The binder covered an exposed β-strand and the face of a neighboring helix on its target, an AsnC family transcriptional regulator from Sphingomonadaceae.

Target sequence: MSSNGKLDGFDRKILACVQENGGIGPSELSTMIHLSPAQCSRRLQRLKDEGYVEKIAGILARPRLNLNVSSYIIVKIKDHGADTETRFKQLVDALPEVTSCEYIAGDADYILRVVTRDLESYSEFISNKLMVGGDIVSIRSNIILKGMKQTTALPLDYC

Starting sequence of the 64-residue minibinder: GMVIDGGGELVYSFTLDRNSPVDLEEIKEAIKLAKEQKDPEIKKKLFKIAEFLARYREKWLAKN

The two are predicted to dock like this:
């Protein structure tokens, strides 16, 4: 039994199933683990209520949507003044091509995940949207040539 | 240049700097690597990246 926010083995199995199929219901869960559908339903609802499942969203097939360039962009901004960082955050929040932005340790400041249709649109994105305002000194673009592992699954054994 | 990241993805990495154009040696490197690739999809992407770098350099030179 989970206590004080800790997960038990059944909870971890339920989360493992949910992260592979967010629409999975209690009946299907019960066929995959040694609990009744009623027990699966109660545990799943508790796990959602306790915030272990942030949201359920579809994972879209980028090639079918003609989104053929994926990159990680490491960004160095000109300074770390509050105005510069505020403008940078506002810029990134306004760019739908940017699917994540993280502040990182080290010599660089931020890492962005970027998706565009092709290299022509990538060029336009960098030149006309990202690099416009003068706050970004340089970027290191890392265009993905081949995906080797793509998963949203978390390593639940650490729980 | 070509790098395998910590997740095992194959990426092509290059730097774009506000204060300088793309170096011609960077473009030559991308072409050289493209010629060396056996995988036709990776080869095609590297040639397109070389073209992108050349066009970005031209845009930078025209603006600066």
């Amino acid at each position: 039994m989970s206590s004080n926010g800790k997960l038990d083995g059944f909870d971890r199995k339920i989360l493992a199933c949910v992260q592979e199929n967010g629409g999975i219901g209690p009946s299907e869960l019960s066929t995959m683990i040694h609990l009744s559908p009623a027990q699966c339903s109660r545990r799943l609802q508790r796990l959602k209520d306790e915030g272990y499942v942030e949201k359920i969203a579809g994972i879209l097939a980028r090639p079918r949507l003609n989104l053929n360039v994926s990159s990680y962009i490491i960004v160095k901004i000109k300074d770390h003044g509050a105005d510069t960082e505020t403008r940078f955050k506002q810029l990134v929040d306004a760019l739908p091509e940017v699917t994540s932005c993280e502040y990182i340790a080290g010599d660089a400041d931020y890492i962005l995940r970027v998706v565009t249709r092709d290299l022509e649109s990538y060029s336009e994105f960098i030149s006309n949207k990202l690099m416009v305002g003068g706050d970004i000194v340089s970027i290191r673009s890392n265009i993905i040539l081949k995906g080797m592992k793509q998963t949203t699954a978390l390593p639940l054994d650490y729980c | 240049g070509m790098v395998i990241d910590g997740g095992g993805e194959l990426v092509y990495s290059f730097t774009l700097d506000r204060n300088s154009p793309v170096d011609l040696e960077e473009i030559k490197e991308a072409i050289k690597l493209a010629k060396e690739q056996k995988d036709p999809e990776i080869k095609k992407k590297l040639f397109k990246i070389a073209e992108f770098l050349a066009r970005y350099r031209e845009k930078w030179l025209a603006k600066n």

The binder's second strand paired, backbone to backbone, with the target stretch from Val137 to Lys146. Its second helix lay over the hydrophobic target residues Ile143 and Leu145 and reached Tyr122, Ser123 and Ile126 on the target helix. Each round altered the best design so far, the working design, and was compared with it. Structures and outcomes alike came from computational prediction, with nothing measured at the bench.

In round 1, p.Lys45Met left the ranking essentially unchanged. Lys45, on the binder's second helix, had rested against target Leu145 and hydrogen-bonded to its backbone. Methionine gave up the bond but touched both Leu145 and target Leu119, while binder Ile42 parted from target Lys146. The gain and losses may have offset each other, and the substitution was not kept.

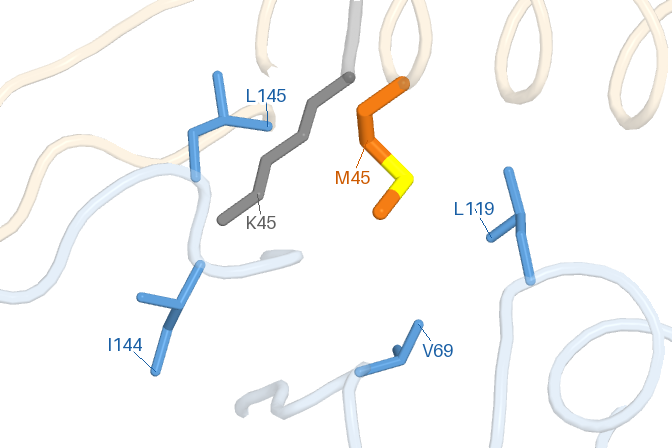
Binder p.Lys45Met, with the old side chain in gray, the new in orange, and target Val69, Leu119, Ile144 and Leu145 in blue. Each close-up shows one of several predicted models, with close polar atoms joined by dashes; the text goes by what most predictions agree on, which may be fewer bonds.

Round 2 tried p.Lys45Ala, which also ranked level with the start. Alanine only grazed target Leu119 and Leu145, and binder Ile42 again lost its contact with target Lys146. The lysine's hydrogen bond therefore seemed to contribute little. The starting sequence remained the working design.

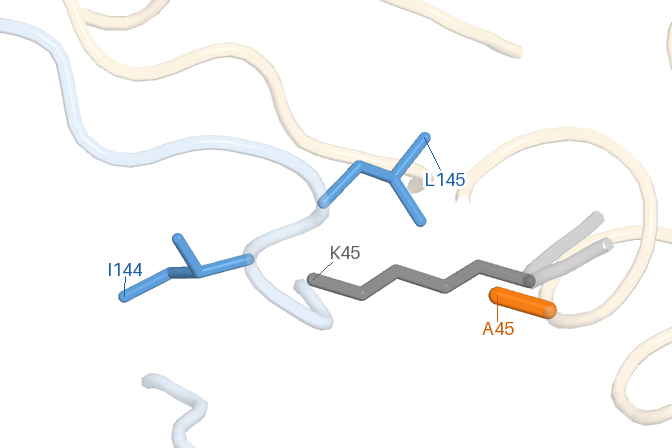
Binder p.Lys45Ala beside target Ile144 and Leu145.

In round 3, p.Met2Leu/p.Glu9Asn was predicted to strengthen binding. On the binder's first strand, Leu2 made less contact with target Leu145 than methionine had. On the second, Glu9 had leaned on target Ile144, whereas Asn9 lay against target Gly147 and hydrogen-bonded to the backbone of Met148. Binder Ile49 also reached target Leu119. A short amide is well suited to pairing with exposed backbone, which could explain the gain, although neither substitution was tested alone. Both were carried forward.

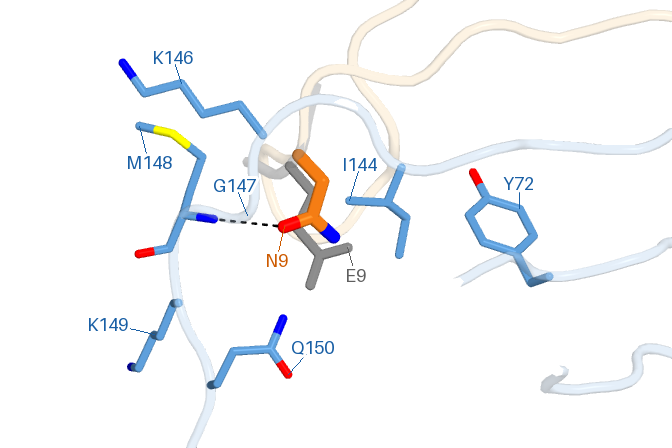
Binder p.Glu9Asn with target residues including Ile144, Gly147 and Met148.

With p.Gly8Tyr/p.Val11Leu in round 4, the modelled interaction became much weaker. Both sites lay on the binder's pairing strand. Tyr8 settled against target Met148, which glycine had scarcely reached, but Leu11 kept only target Asn142, where valine had also touched Ile144. Losing a β-branched residue that favors strands may have mattered, as may losing glycine's flexibility. The pair was discarded.

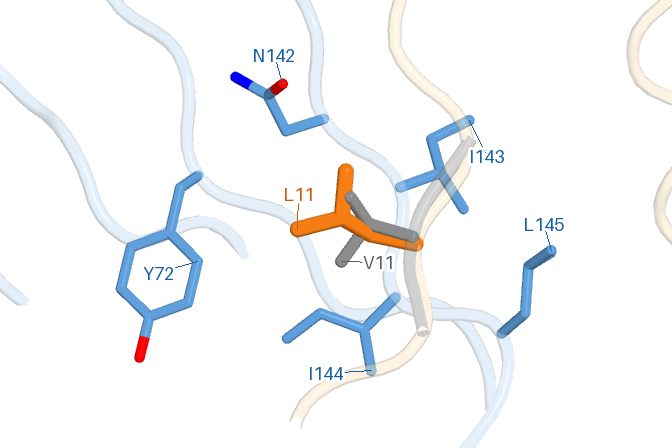
Binder p.Val11Leu near target Tyr72 and Asn142 through Leu145.

The round 5 variant, p.Leu2Ala/p.Leu10Glu, ranked lower than the working design. Binder Glu10 preserved the backbone hydrogen bonds to target Leu145 and Lys146 but lost leucine's packing against Leu145, and Ala2 had no lasting target contact. Binder Asp5, Asn9 and Val11 also lost contacts with target Tyr72, Met148 and Ile144, respectively, although binder Lys48 gained one with target Leu119. Uncovering a hydrophobic side chain and placing a charge nearby was a plausible cause. Neither substitution was retained.

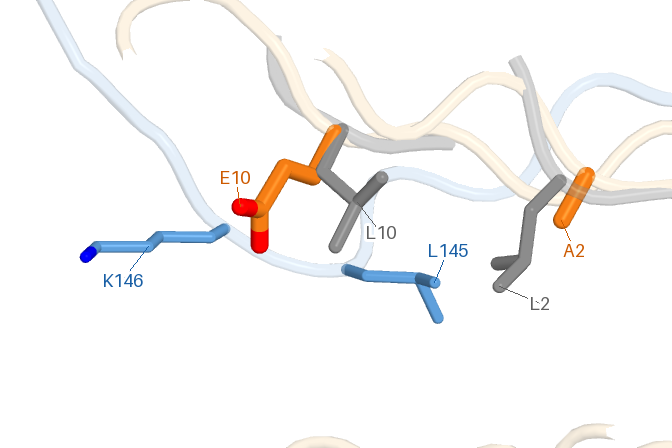
Binder p.Leu2Ala/p.Leu10Glu with target Leu145 and Lys146.

Round 6 introduced p.Leu46Tyr, which was expected to hurt binding considerably. Either side chain at this position on the binder's second helix touched target Leu145, but with tyrosine, binder Ile49 left target Leu119 and binder Asp5 left target Tyr72. The larger ring may have shifted the way the binder sat. Leucine stayed.

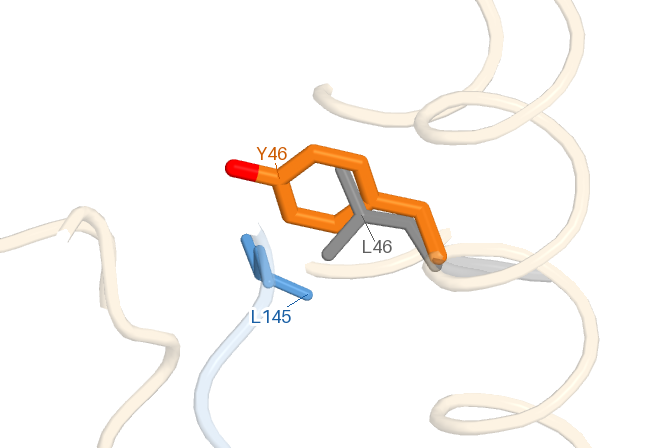
Binder p.Leu46Tyr next to target Leu145.

In round 7, p.Asn9Lys/p.Leu16Met was predicted to weaken binding. Binder Lys9 exchanged asparagine's contacts with target Gly147 and Met148 for packing against target Tyr72 and Ile144 and a hydrogen bond to Tyr72. It also brought its positive charge close to target Arg113. Farther along the binder strand, Met16 reproduced leucine's contacts with target Ile126 and Ile139. The changes at position 9 thus offered the likelier explanation, though an unproven one, and the pair was dropped.

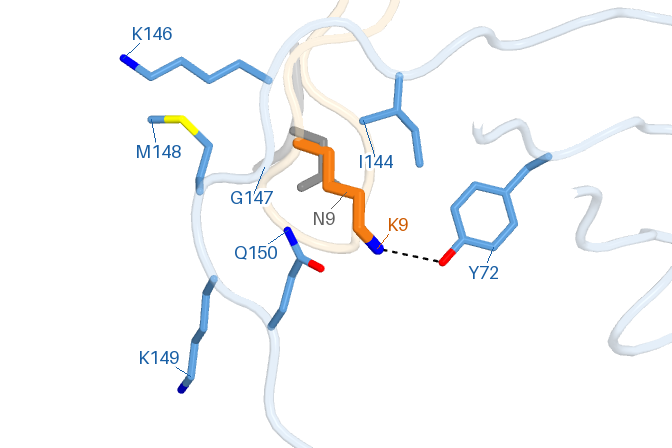
Binder p.Asn9Lys with target residues including Tyr72, Ile144, Gly147 and Met148.

The substitution in round 8, p.Lys59Arg, made no appreciable difference to the ranking. Lys59, late in the binder's second helix, had just brushed target Ser123, whereas arginine hydrogen-bonded to both Ser123 and Ser127. Such bonds at the rim of an interface compete with water, which may be why they added so little. Lysine was retained.

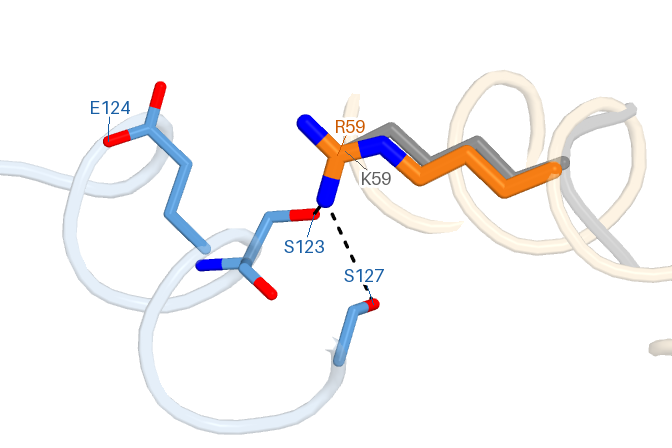
Binder p.Lys59Arg facing target Ser123, Glu124 and Ser127.

Round 9 tested p.Gly8Val/p.Tyr12Phe, and the modelled interaction grew weaker. Binder Val8 formed a backbone hydrogen bond with target Met148, and Phe12 kept tyrosine's backbone bond to target Ile143 and its packing against Leu145. Elsewhere, binder Glu26 gained a salt bridge to target Arg140, while binder Asp5 lost its packing against target Tyr72. These contacts did not readily explain the decline, and the working design stood.

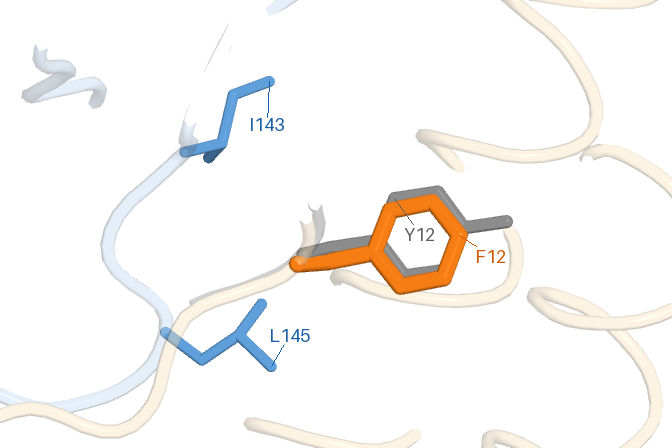
Binder p.Tyr12Phe alongside target Ile143 and Leu145.

In round 10, p.Lys45Met/p.Phe52Met ranked higher. Binder Met45 again traded a hydrogen bond for a place against both target Leu119 and Leu145. Two turns along the same helix, Met52 kept phenylalanine's contact with target Ser123 but not that with Tyr122. Binder Lys48 and Tyr56 gained packing against target Leu119 and Ser123, respectively, so flexible nonpolar side chains may have let the helices fit together better. Because p.Lys45Met alone had been neutral in the starting design, the gain probably involved Met52 or the combination, but Met52 was never isolated. Both entered the working design.

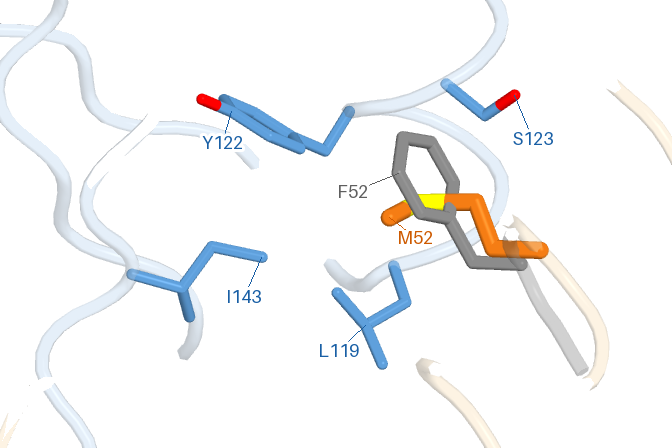
Binder p.Phe52Met among target Leu119, Tyr122, Ser123 and Ile143.

Round 11 repeated p.Lys59Arg in this new background, and the ranking again held steady. Lysine had made only glancing contact with target Ser127, and arginine did no more than skim Ser123 and Ser127. With or without hydrogen bonds, arginine appeared to offer no advantage here, and it was not adopted.

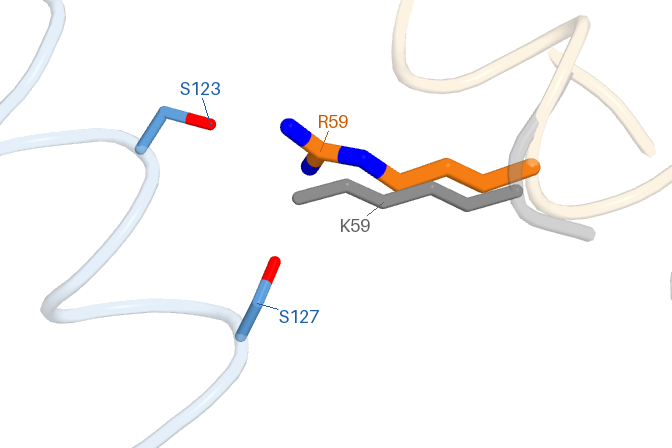
Binder p.Lys59Arg near target Ser123 and Ser127.

In round 12, p.Ile4Val was expected neither to help nor to hurt. Neither residue at this site on the binder's first strand engaged the target consistently, and both are β-branched, so the strand was probably little disturbed. Isoleucine remained.

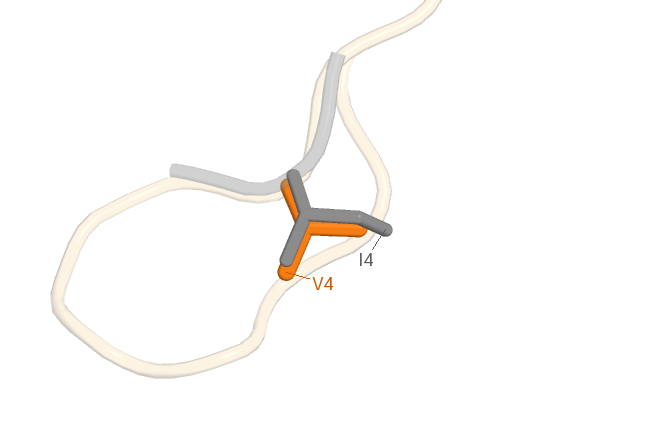
Binder p.Ile4Val, with no target residue near enough to be drawn.

Round 13 applied p.Gly8Val alone, and the design ranked far lower. Glycine's faint contact with target Met148 disappeared, and binder Asn9 and Leu46 lost their packing against target Gly147 and Leu145, respectively, although binder Tyr56 gained a hydrogen bond to the backbone of target Ser123. Glycine can adopt backbone conformations that other residues tolerate poorly, and the start of the pairing strand may have needed one. That reading also fitted rounds 4 and 9. Gly8 was kept.

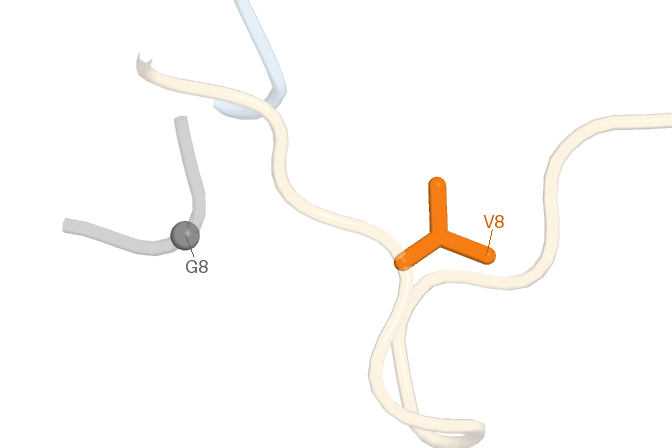
Binder p.Gly8Val, with the old binder superposed on the new pose and no target residue near enough to be drawn.

The round 14 pair, p.Val11Tyr/p.Ile42Met, was predicted to weaken binding. Binder Tyr11, like leucine before it, touched target Asn142 but not Ile144. On the binder's second helix, Met42 met target Leu145 more fully than isoleucine had, yet binder Leu46 lost its contact there. Binder Asn9 also left target Gly147, while binder Tyr56 bonded to the backbone of target Ser123. The recurring loss at Ile144 suggested that valine fitted position 11 better, though the two effects could not be separated. Both substitutions were set aside.

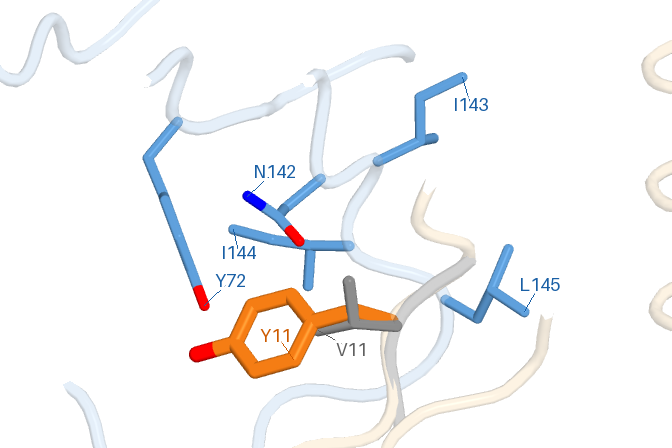
Binder p.Val11Tyr with target Tyr72 and Asn142 through Leu145.

With p.Asp5Glu/p.Phe14Ile in round 15, the modelled interaction weakened sharply. Asp5, on the binder's first strand, had both touched and hydrogen-bonded to target Tyr72, but the longer glutamate found no stable partner on the target. Binder Ile14 kept the backbone bond and packing with target Ser141 but lost the phenyl ring's reach to Ile143. Binder Asn9 and Met45 also separated from target Gly147 and Leu119, respectively. Either substitution could have been responsible, and neither was kept.

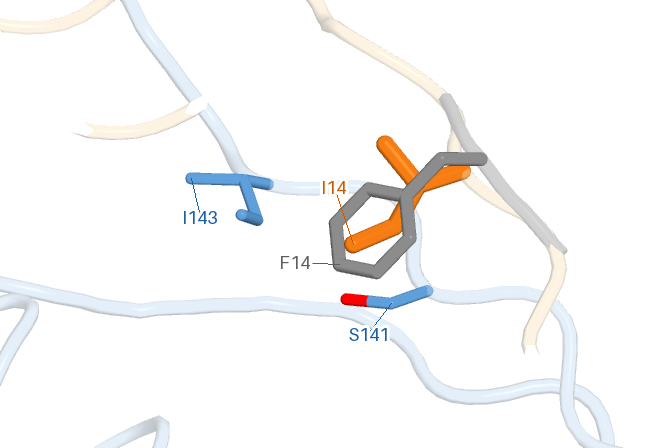
Binder p.Phe14Ile beside target Ser141 and Ile143.

In round 16, p.Tyr56Phe was expected to help. Tyr56, on the binder's second helix, had lain against target Ser123 and Ile126 and hydrogen-bonded to Ser123. Phenylalanine preserved the packing without the bond. The ring was apparently the useful part, and the hydroxyl may have cost more to remove from water than its bond repaid. The substitution was carried forward.

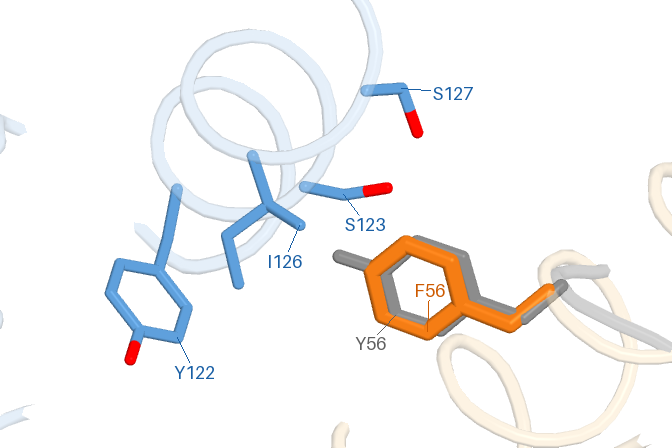
Binder p.Tyr56Phe with target Tyr122, Ser123, Ile126 and Ser127.

The best design overall carried p.Met2Leu/p.Glu9Asn/p.Lys45Met/p.Phe52Met/p.Tyr56Phe. It ranked far higher than the start, and its interface was predicted with confidence.

Final sequence: GLVIDGGGNLVYSFTLDRNSPVDLEEIKEAIKLAKEQKDPEIKKMLFKIAEMLARFREKWLAKN

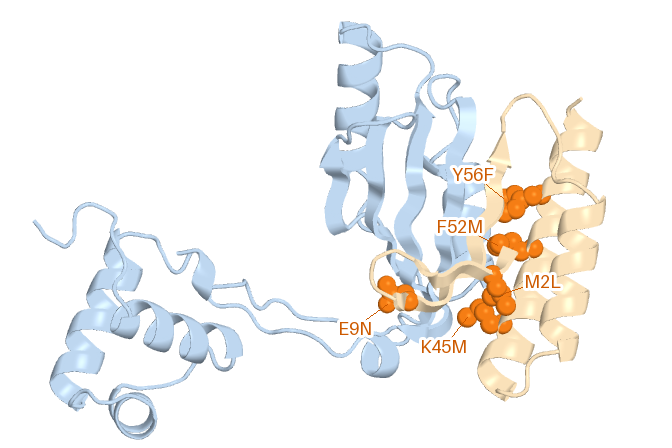
The whole final complex, with the target in pale blue, the binder in pale orange and side chains that differ from the start as orange spheres.

The predictions favored a binder that extended the target's sheet through the backbones of binder Leu10, Tyr12, Phe14, Leu16 and Arg18 and covered the adjoining hydrophobic surface. Binder Leu10, Tyr12, Met45 and Leu46 surrounded target Leu145, binder Phe14 and Ile49 covered target Ile143, and binder Met45 and Ile49 reached target Leu119. Against the target helix, the preferred binder had a flexible methionine at 52 and an aromatic ring without a hydroxyl at 56. Its strands carried short polar residues at 5 and 9, facing target Tyr72 and the Met148 backbone, along with glycine at 8 and a compact valine at 11.

The predictions argued most directly against valine at binder position 8 and tyrosine at 46. On the weaker evidence of paired substitutions, they also disfavored lysine at 9, glutamate at 5 or 10, larger residues at 11 and loss of the ring at 14. Side-chain hydrogen bonds from positions 45, 56 and 59 brought no predicted advantage, so along the binder helix the predictions favored well-fitted nonpolar packing over additional polar contacts.